Scientist: The target is a bAvd-like domain-containing protein from the unclassified Parcubacteria group: MLDYADLVIFQKTYDLTLRMYPVISRFPKNQRYVLGQRIENILVSMILDIVEINKERGRDRSIKMKVLSDNLDDLKVLVRLAKDLRFISIKKYAIFIEKISEIGKLLGGWQKTLI

The starting nanobody, numbered sequentially, is: QVQLVESGGGLVQPGGSLRLSCAASGFTFSKYDFAWFRQAPGKEREGVSWLYLLVGAATYVDSVKDRFTISRHNANNTVYLQMNMLKPEDTAIYYCAAVKLTRSGGRASLILYWGQGTQVTVSS

Modelled complex:
């Protein structure tokens, strides 16, 4: 009955991914295979893990919640690195970091409801 | 060859309606999620509406909720966006996206196709 599409954290993460993919595709070629690919993998993994957390119970859910939290932290670091390397503008960085922070608040709230 | 072709855009007065179409070909339509995005002049592309395959659910950004309706019509491989009570703020190029998420061999991946867009202008 309750589905992942009804979760605000899923919706926001899915939207962020679709926004970031075209931007990453324009990184310099050598950095696309290192930094860009890492960011893409994190984004898609977060979406899929949210789907799995919504279906899981017990210890497996807790493990996946920790992985999601760690990936979100990693995402913040990598997006800042992309900005510091000037692969994304300060304007795009501000937009992405605001959205990542919003997802983090949703994750924190979601973790509390599942304890 | 994969194609997403948007149509149905145009000039409309505030309070008017438009119905956008996204005709899909070159992939198995029924296995994809769909979304509408828009990009106003000088702004970033933003999500408008999402249609998730497995749950058949539609979601919307708050600014268009209760005014826009996304739907799919499997018989003609087309996704629609019905836009009612249009405002000048809805003026943008509207893009259709087809999305498939997979996990294979422990690796998560995304297939993402974009259309070329259709212009919607809401002006008196």
């Amino acid at each position: 009955m309750l589905d992942y599409a009804d979760l605000v954290i899923f919706q926001k993460t899915y939207d962020l991914t679709l926004r970031m993919y075209p931007v990453i595709s324009r990184f310099p070629k050598n950095q696309r295979y290192v930094l860009g690919q890492r960011i893409e993998n994190i984004l898609v993994s977060m979406i899929l893990d949210i789907v799995e957390i919504n279906k899981e119970r017990g210890r497996d859910r807790s493990i996946k919640m920790k992985v999601l939290s760690d990936n979100l932290d990693d995402l913040k670091v990598l997006v800042r690195l992309a900005k510091d390397l000037r692969f994304i503008s300060i304007k795009k960085y501000a937009i992405f970091i605001e959205k990542i922070s919003e997802i983090g608040k949703l994750l924190g709230g979601w973790q509390k409801t599942l304890i | 060859q994969v194609q997403l072709v948007e149509s149905g855009g145009g000039l409309v007065q505030p309070g008017g309606s438009l119905r956008l179409s996204c005709a899909a070909s070159g992939f198995t339509f029924s296995k994809y999620d769909f979304a509408w995005f828009r990009q106003a002049p000088g702004k970033e592309r933003e999500g408008v509406s999402w249609l998730y395959l497995l749950v058949g659910a539609a979601t919307y950004v708050d600014s268009v909720k209760d005014r826009f309706t996304i739907s799919r019509h499997n018989a003609n491989n087309t996704v629609y966006l019905q836009m009612n009570m249009l405002k000048p703020e809805d003026t943008a190029i509207y893009y259709c996206a087809a999305v498939k998420l997979t996990r294979s061999g422990g690796r998560a991946s995304l297939i993402l196709y974009w259309g070329q867009g259709t212009q919607v202008t809401v002006s008196s």

Colleague: All structures and binding outcomes here are computed, not measured.

Scientist: The first round is A57G/L112I. The binder's Ala57 in CDR2 grazes target Ala5, and Leu112 in CDR3 rests on target Leu18 and Tyr21. Is affinity likely to rise or fall?

Colleague: Likely to rise, so this becomes the incumbent. Gly57 makes no lasting contact, and Ile112 keeps both partners. Binder Val55 gains target Val51, and binder Leu110 gains a backbone hydrogen bond to target Glu40. The loops may settle better, though neither swap can be credited alone.

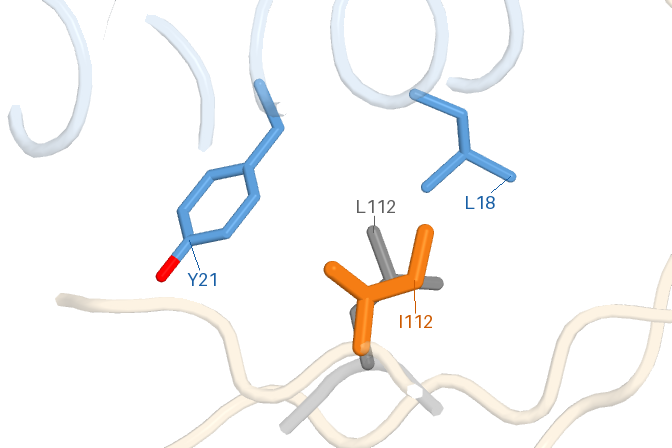
L112I beside target Leu18 and Tyr21, with the old side chain gray, the new one orange and target residues blue. Only one of the repeated predictions is pictured each time, with dashes for its possible hydrogen bonds; the text goes by what most predictions agree on, which may be fewer bonds.

Scientist: Next is L54A/S109T. Leu54 in CDR2 leans on target Val51, while Ser109 in CDR3 brushes target Glu40 and Val44. Is it true that this binds more poorly?

Colleague: Yes, far more poorly in prediction, with no reliable pose. Shortening leucine may remove useful hydrophobic contact, but threonine could contribute too.

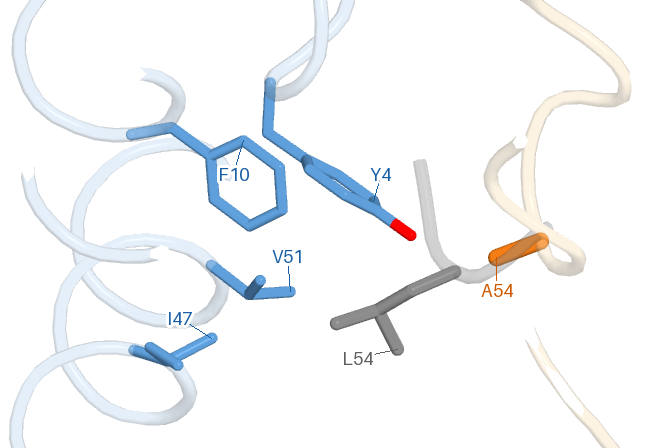
L54A with target Tyr4, Phe10, Ile47 and Val51.

Scientist: In CDR3, Leu110 touches target Tyr21 and makes backbone hydrogen bonds to it and Glu40. True or false: L110I changes binding very little.

Colleague: False; predicted binding improves, making this the incumbent. Ile110 keeps only the Glu40 hydrogen bond but packs against Tyr21, Glu40 and Val44. Branching nearer the backbone probably fits this helical surface better.

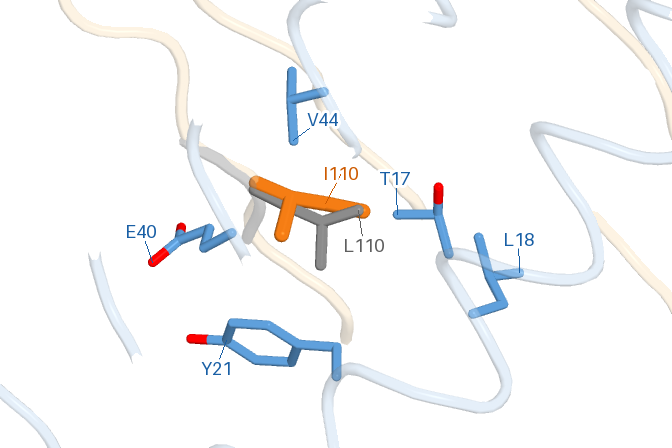
L110I with target Leu18, Tyr21, Glu40 and Val44.

Scientist: Would you expect Y52F/I110L to destabilise the complex? Tyr52 in CDR2 lies against target Phe10 and Tyr14, and Ile110 has the contacts just described.

Colleague: Yes, the predicted loss is large. Both new residues keep those partners, though binder Leu54 loses target Val51. Undoing the favorable isoleucine probably accounts for some of it.

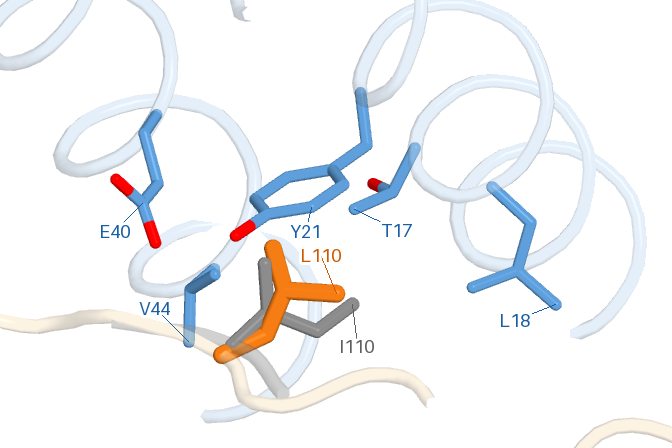
I110L with target Leu18, Tyr21, Glu40 and Val44.

Scientist: Does Y52F alone, at that same Phe10 and Tyr14 contact, gain or lose affinity?

Colleague: It likely loses, though less than the pair. Phe52 keeps both and adds target Leu7, while binder Val55 loses target Val51. The hydroxyl seems useful, but the contacts don't show why.

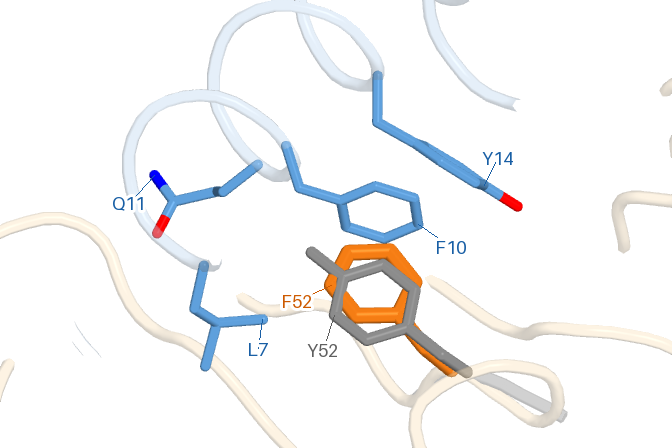
Y52F with target Leu7, Phe10, Gln11 and Tyr14.

Scientist: Take R107V/S109L in CDR3. Arg107 skims target Gln37, Glu40 and Asn41, and Ser109 skims Glu40 and Val44. Is binding poorer?

Colleague: Yes, it is predicted to weaken. Val107 has no stable contact, and Leu109 only grazes Val44. Binder Ala108 and Ile110 lose their backbone hydrogen bonds to target Asn41 and Glu40, so these peripheral residues may help position the loop.

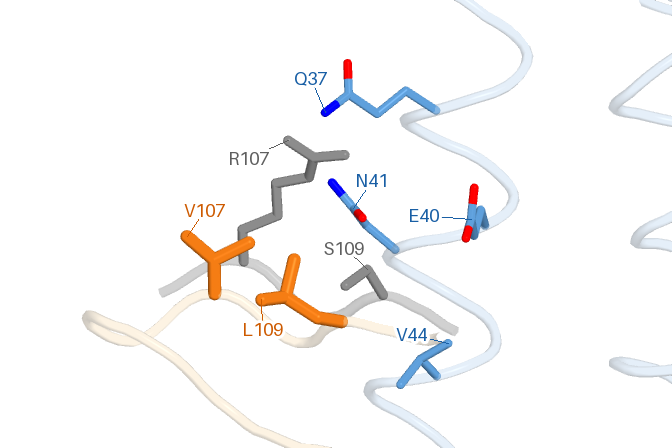
R107V/S109L with target Gln37, Glu40, Asn41 and Val44.

Scientist: Thr102 in CDR3 only just reaches target Val44 and Leu48. True or false: T102I makes little difference.

Colleague: True, as modelled, and the incumbent stays. Ile102 merely brushes Val44, so the added hydrophobic surface probably goes unused.

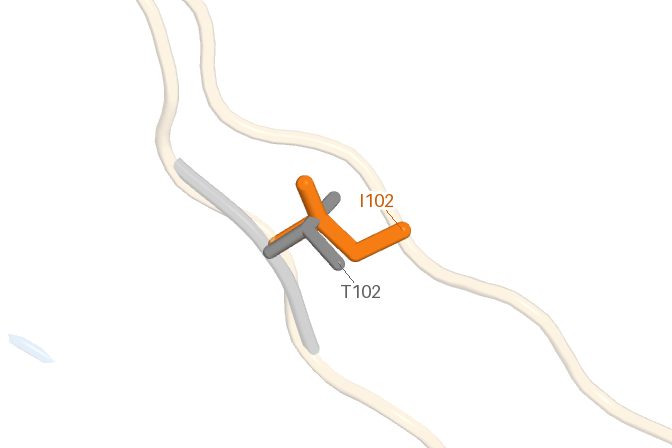
T102I, with no target residue close enough to draw.

Scientist: Would V55S/S109E destabilise the complex? Val55 in CDR2 sits against target Leu2, Phe10 and Val51, and Ser109 lightly touches Glu40 and Val44.

Colleague: Yes, severely, the predictions say. Ser55 trades its hydrophobic partners for a hydrogen bond to target Asp3, and neighboring CDR2 contacts rearrange. Glu109 just grazes Val44. Lost packing or repulsion from target Glu40 could be responsible.

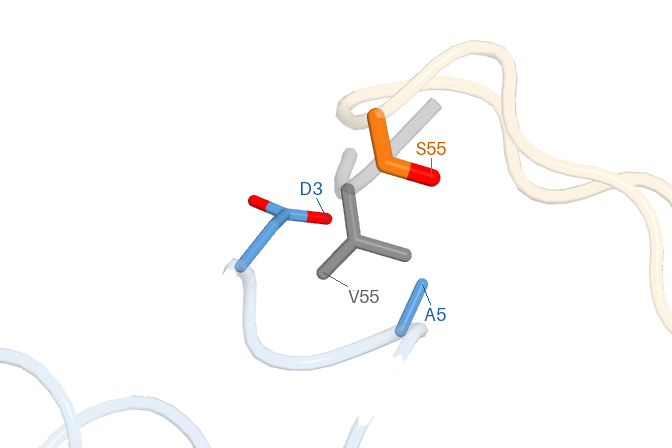
V55S with target Asp3 and Ala5, the old binder laid onto the new pose.

Scientist: How does affinity fare with Y52R/L54I? Tyr52 contacts target Phe10 and Tyr14, and Leu54 contacts Val51.

Colleague: It likely falls sharply. Arg52 keeps only Phe10, Ile54 has no consistent partner, and binder Val55 loses target Leu2 and Phe10. A flexible, charged chain probably substitutes poorly for the ring, though the changed shape at 54 may also matter.

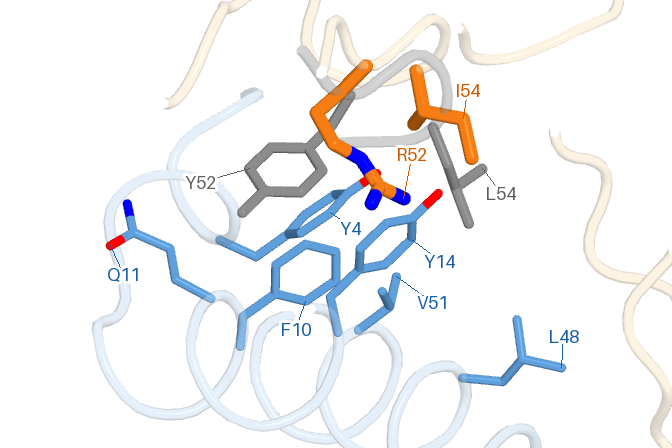
Y52R/L54I with target Phe10, Tyr14, Leu48 and Val51.

Scientist: Consider V55S/L101R. Val55 touches target Leu2, Phe10 and Val51, while Leu101 in CDR3 nestles against Val44, Ile47 and Leu48. Does this bind less well?

Colleague: Yes, predicted binding is far weaker, and no dependable pose emerges. Both swaps put polar groups on hydrophobic patches, which plausibly explains it.

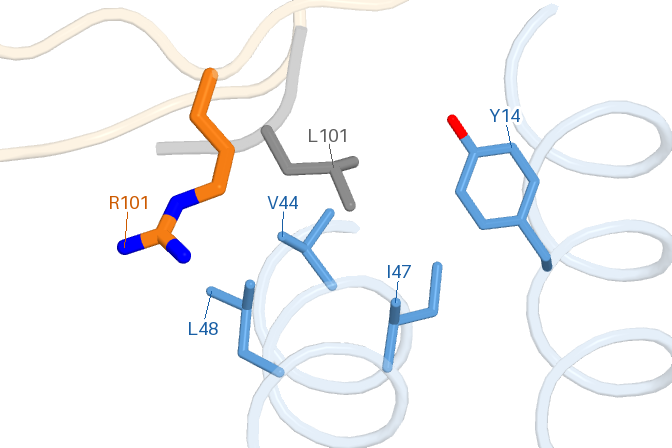
L101R laid onto the earlier design's pose, with target Tyr14, Val44, Ile47 and Leu48.

Scientist: Val99 in CDR3 rests on target Tyr14 and Leu18. True or false: V99Q leaves binding much as it is.

Colleague: False; predicted binding deteriorates greatly, without a credible pose. This single swap suggests the spot needs a compact nonpolar residue. Glutamine is longer, and its amide may find no hydrogen-bond partner.

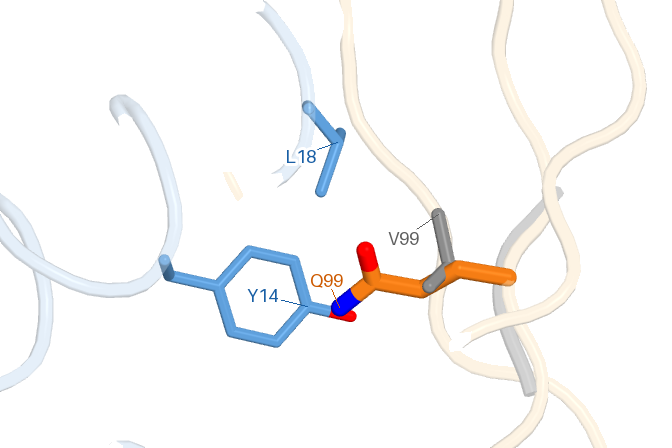
V99Q laid onto the earlier design's pose, with target Tyr14 and Leu18.

Scientist: Would A108Y/I110S destabilise things? Ala108 touches target Val44 and Ser45, with a backbone hydrogen bond to Asn41. Ile110 covers Tyr21, Glu40 and Val44.

Colleague: Yes, the expected loss is large, and the binder cannot be placed with confidence. Tyrosine may crowd the helix where alanine fits, while serine gives up isoleucine's packing surface.

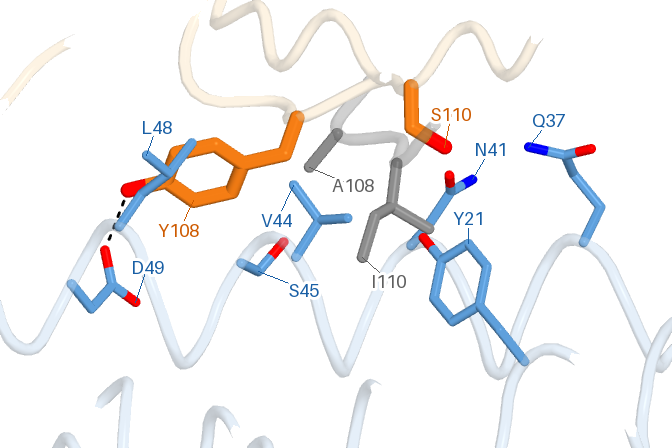
A108Y/I110S with target Tyr21, Asn41, Val44 and Ser45.

Scientist: In D33V/Y52I, both old residues touch target Tyr14. Asp33 in CDR1 hydrogen-bonds to it, and Tyr52 also meets Phe10. Is affinity gained or lost?

Colleague: Much is likely lost, and the pose shifts. Val33 touches Tyr14 but cannot form that hydrogen bond, and Ile52 keeps only Phe10. Binder Leu54 and Val55 also lose contacts. The grip on Tyr14 may orient this whole region.

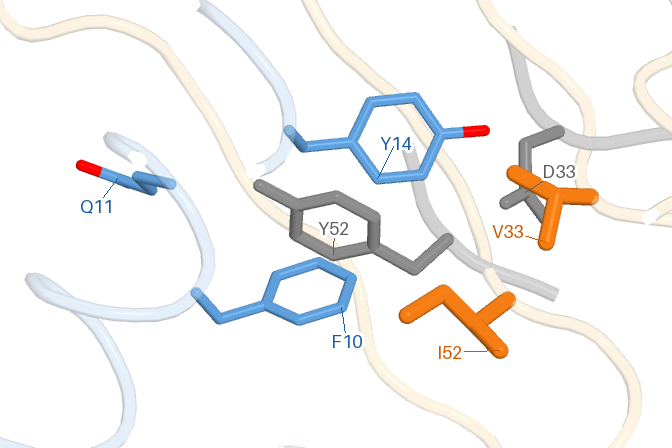
D33V/Y52I with target Phe10, Gln11 and Tyr14.

Scientist: For G56P/I111T, neither Gly56 in CDR2 nor Ile111 in CDR3 has a persistent target contact. Is the variant a poorer binder?

Colleague: No, it is predicted to bind more strongly and becomes the incumbent. Pro56 grazes target Met1, Thr111 stays out of steady contact, and binder Val55 loses target Val51. Contacts don't explain the gain. Proline might stiffen the loop, but neither swap is tested alone.

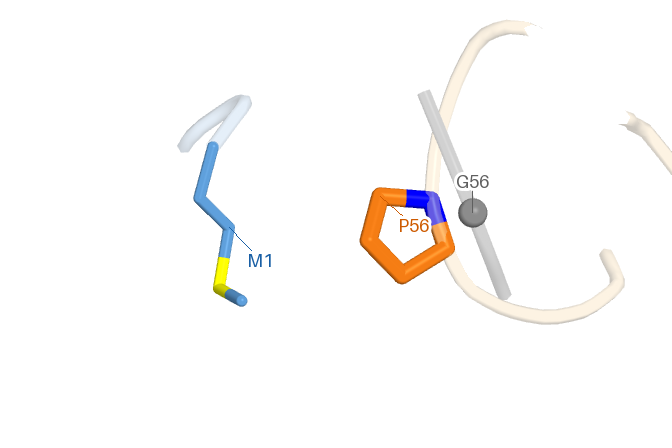
G56P with target Met1.

Scientist: Val55 now sits on target Leu2 and Phe10, and Gly106 in CDR3 brushes Asn41. True or false: V55I/G106R changes little.

Colleague: True, by prediction, so the incumbent stands. Ile55 and Arg106 keep the same partners, apparently finding no use for their extra size.

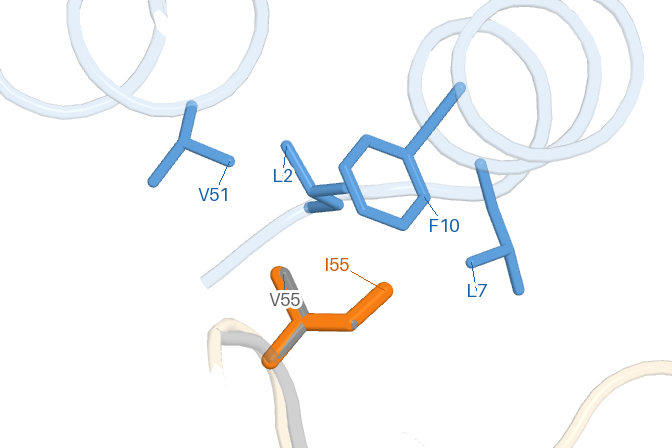
V55I with target Leu2, Leu7, Phe10 and Val51.

Scientist: Would V55D/T59M destabilise the complex? Val55 touches target Leu2 and Phe10. Thr59 in CDR2 touches Leu7 and Gln11, hydrogen-bonding to the latter.

Colleague: Yes, the modelled complex is far less stable. Asp55 loses steady contact, and Met59 meets Phe10 and Gln11 without the hydrogen bond. New backbone hydrogen bonds nearby don't compensate. Charge probably suits the patch at 55 badly, and losing threonine's hydroxyl may add to the cost.

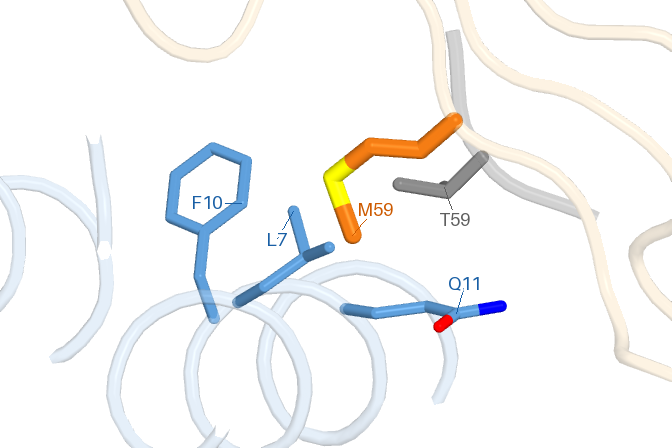
T59M with target Leu7, Phe10 and Gln11.

Scientist: What about affinity with D33N/I110L? Asp33 touches and hydrogen-bonds to target Tyr14, while Ile110 packs against Tyr21, Glu40 and Val44.

Colleague: A large loss is likely. Asn33 touches Tyr14 without the hydrogen bond. Leu110 regains the backbone bond to Tyr21 but stops packing against Glu40, and binder Thr59 loses its bond to target Gln11. Leucine is already disfavored here, and an amide may accept Tyr14's hydroxyl less well than a carboxylate.

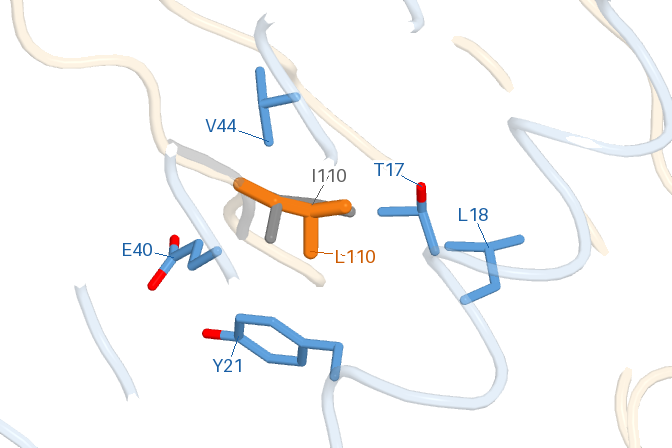
I110L with target Leu18, Tyr21, Glu40 and Val44.

Scientist: Does V55I alone, against target Leu2 and Phe10, bind more poorly?

Colleague: No, predicted binding is comparable, and the incumbent remains. Ile55 keeps both contacts, suggesting either branched hydrophobic residue serves.

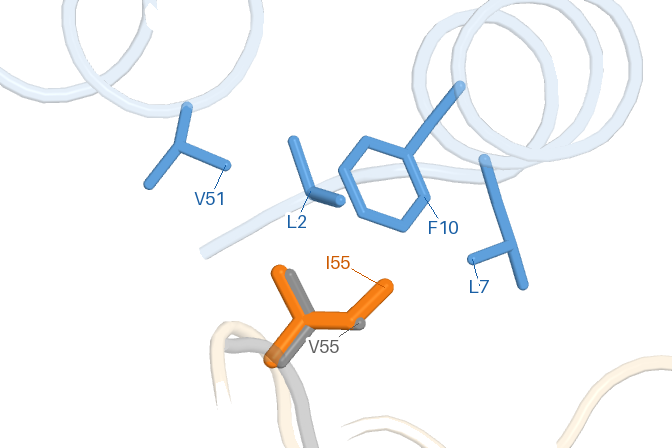
V55I with target Leu2, Leu7, Phe10 and Val51.

Scientist: True or false: G106R alone, where glycine skims target Asn41, has little effect.

Colleague: True, as computed, and it is not kept. Arg106 also just skims Asn41, and probably points into solvent.

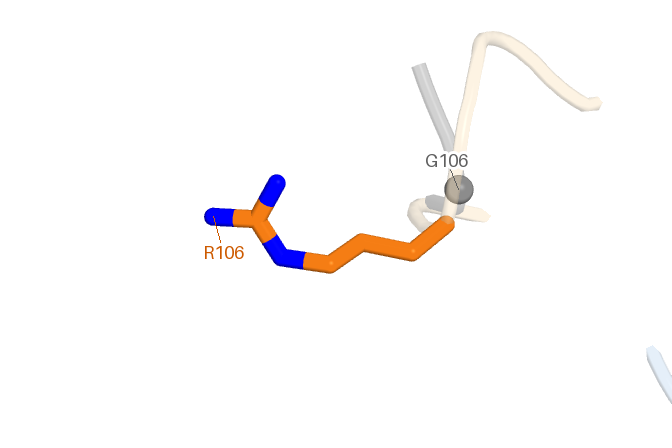
G106R, with no target residue close enough to draw.

Scientist: Which design comes out best?

Colleague: The one carrying G56P/A57G/L110I/I111T/L112I. It has a confident modelled interface and is predicted to bind far better than the start: QVQLVESGGGLVQPGGSLRLSCAASGFTFSKYDFAWFRQAPGKEREGVSWLYLLVPGATYVDSVKDRFTISRHNANNTVYLQMNMLKPEDTAIYYCAAVKLTRSGGRASITIYWGQGTQVTVSS

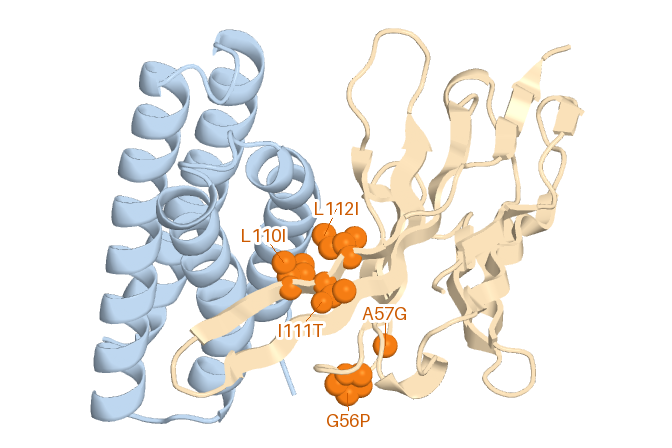
The final complex, target pale blue and binder pale orange, with side chains that differ from the start as orange spheres.

Scientist: So what does this target want from a binder?

Colleague: The predictions favor closely fitted hydrophobic residues on its helices. In the binder's CDR3, that means compact Val99 on target Tyr14 and Leu18, Leu101 on Val44 and Ile47, and isoleucine rather than leucine at 110, against Tyr21 and Val44. Small Ala108 and Ile112 flank that contact.

Around target Phe10 and Tyr14, they favor tyrosine at binder position 52, leucine at 54 and valine or isoleucine at 55. Binder Asp33 and Thr59 supply hydrogen bonds to target Tyr14 and Gln11. Salt bridges from binder Glu44 and Arg103 to target Lys92 and Asp49 are present, but their value is untested.

They argue against polar or charged residues on the hydrophobic patches and against replacing Tyr52. Variants altering Asp33 or Ser109 also fare badly in prediction, though always alongside another swap. Extra bulk at the fringe, at binder positions 102 and 106, brings no predicted benefit.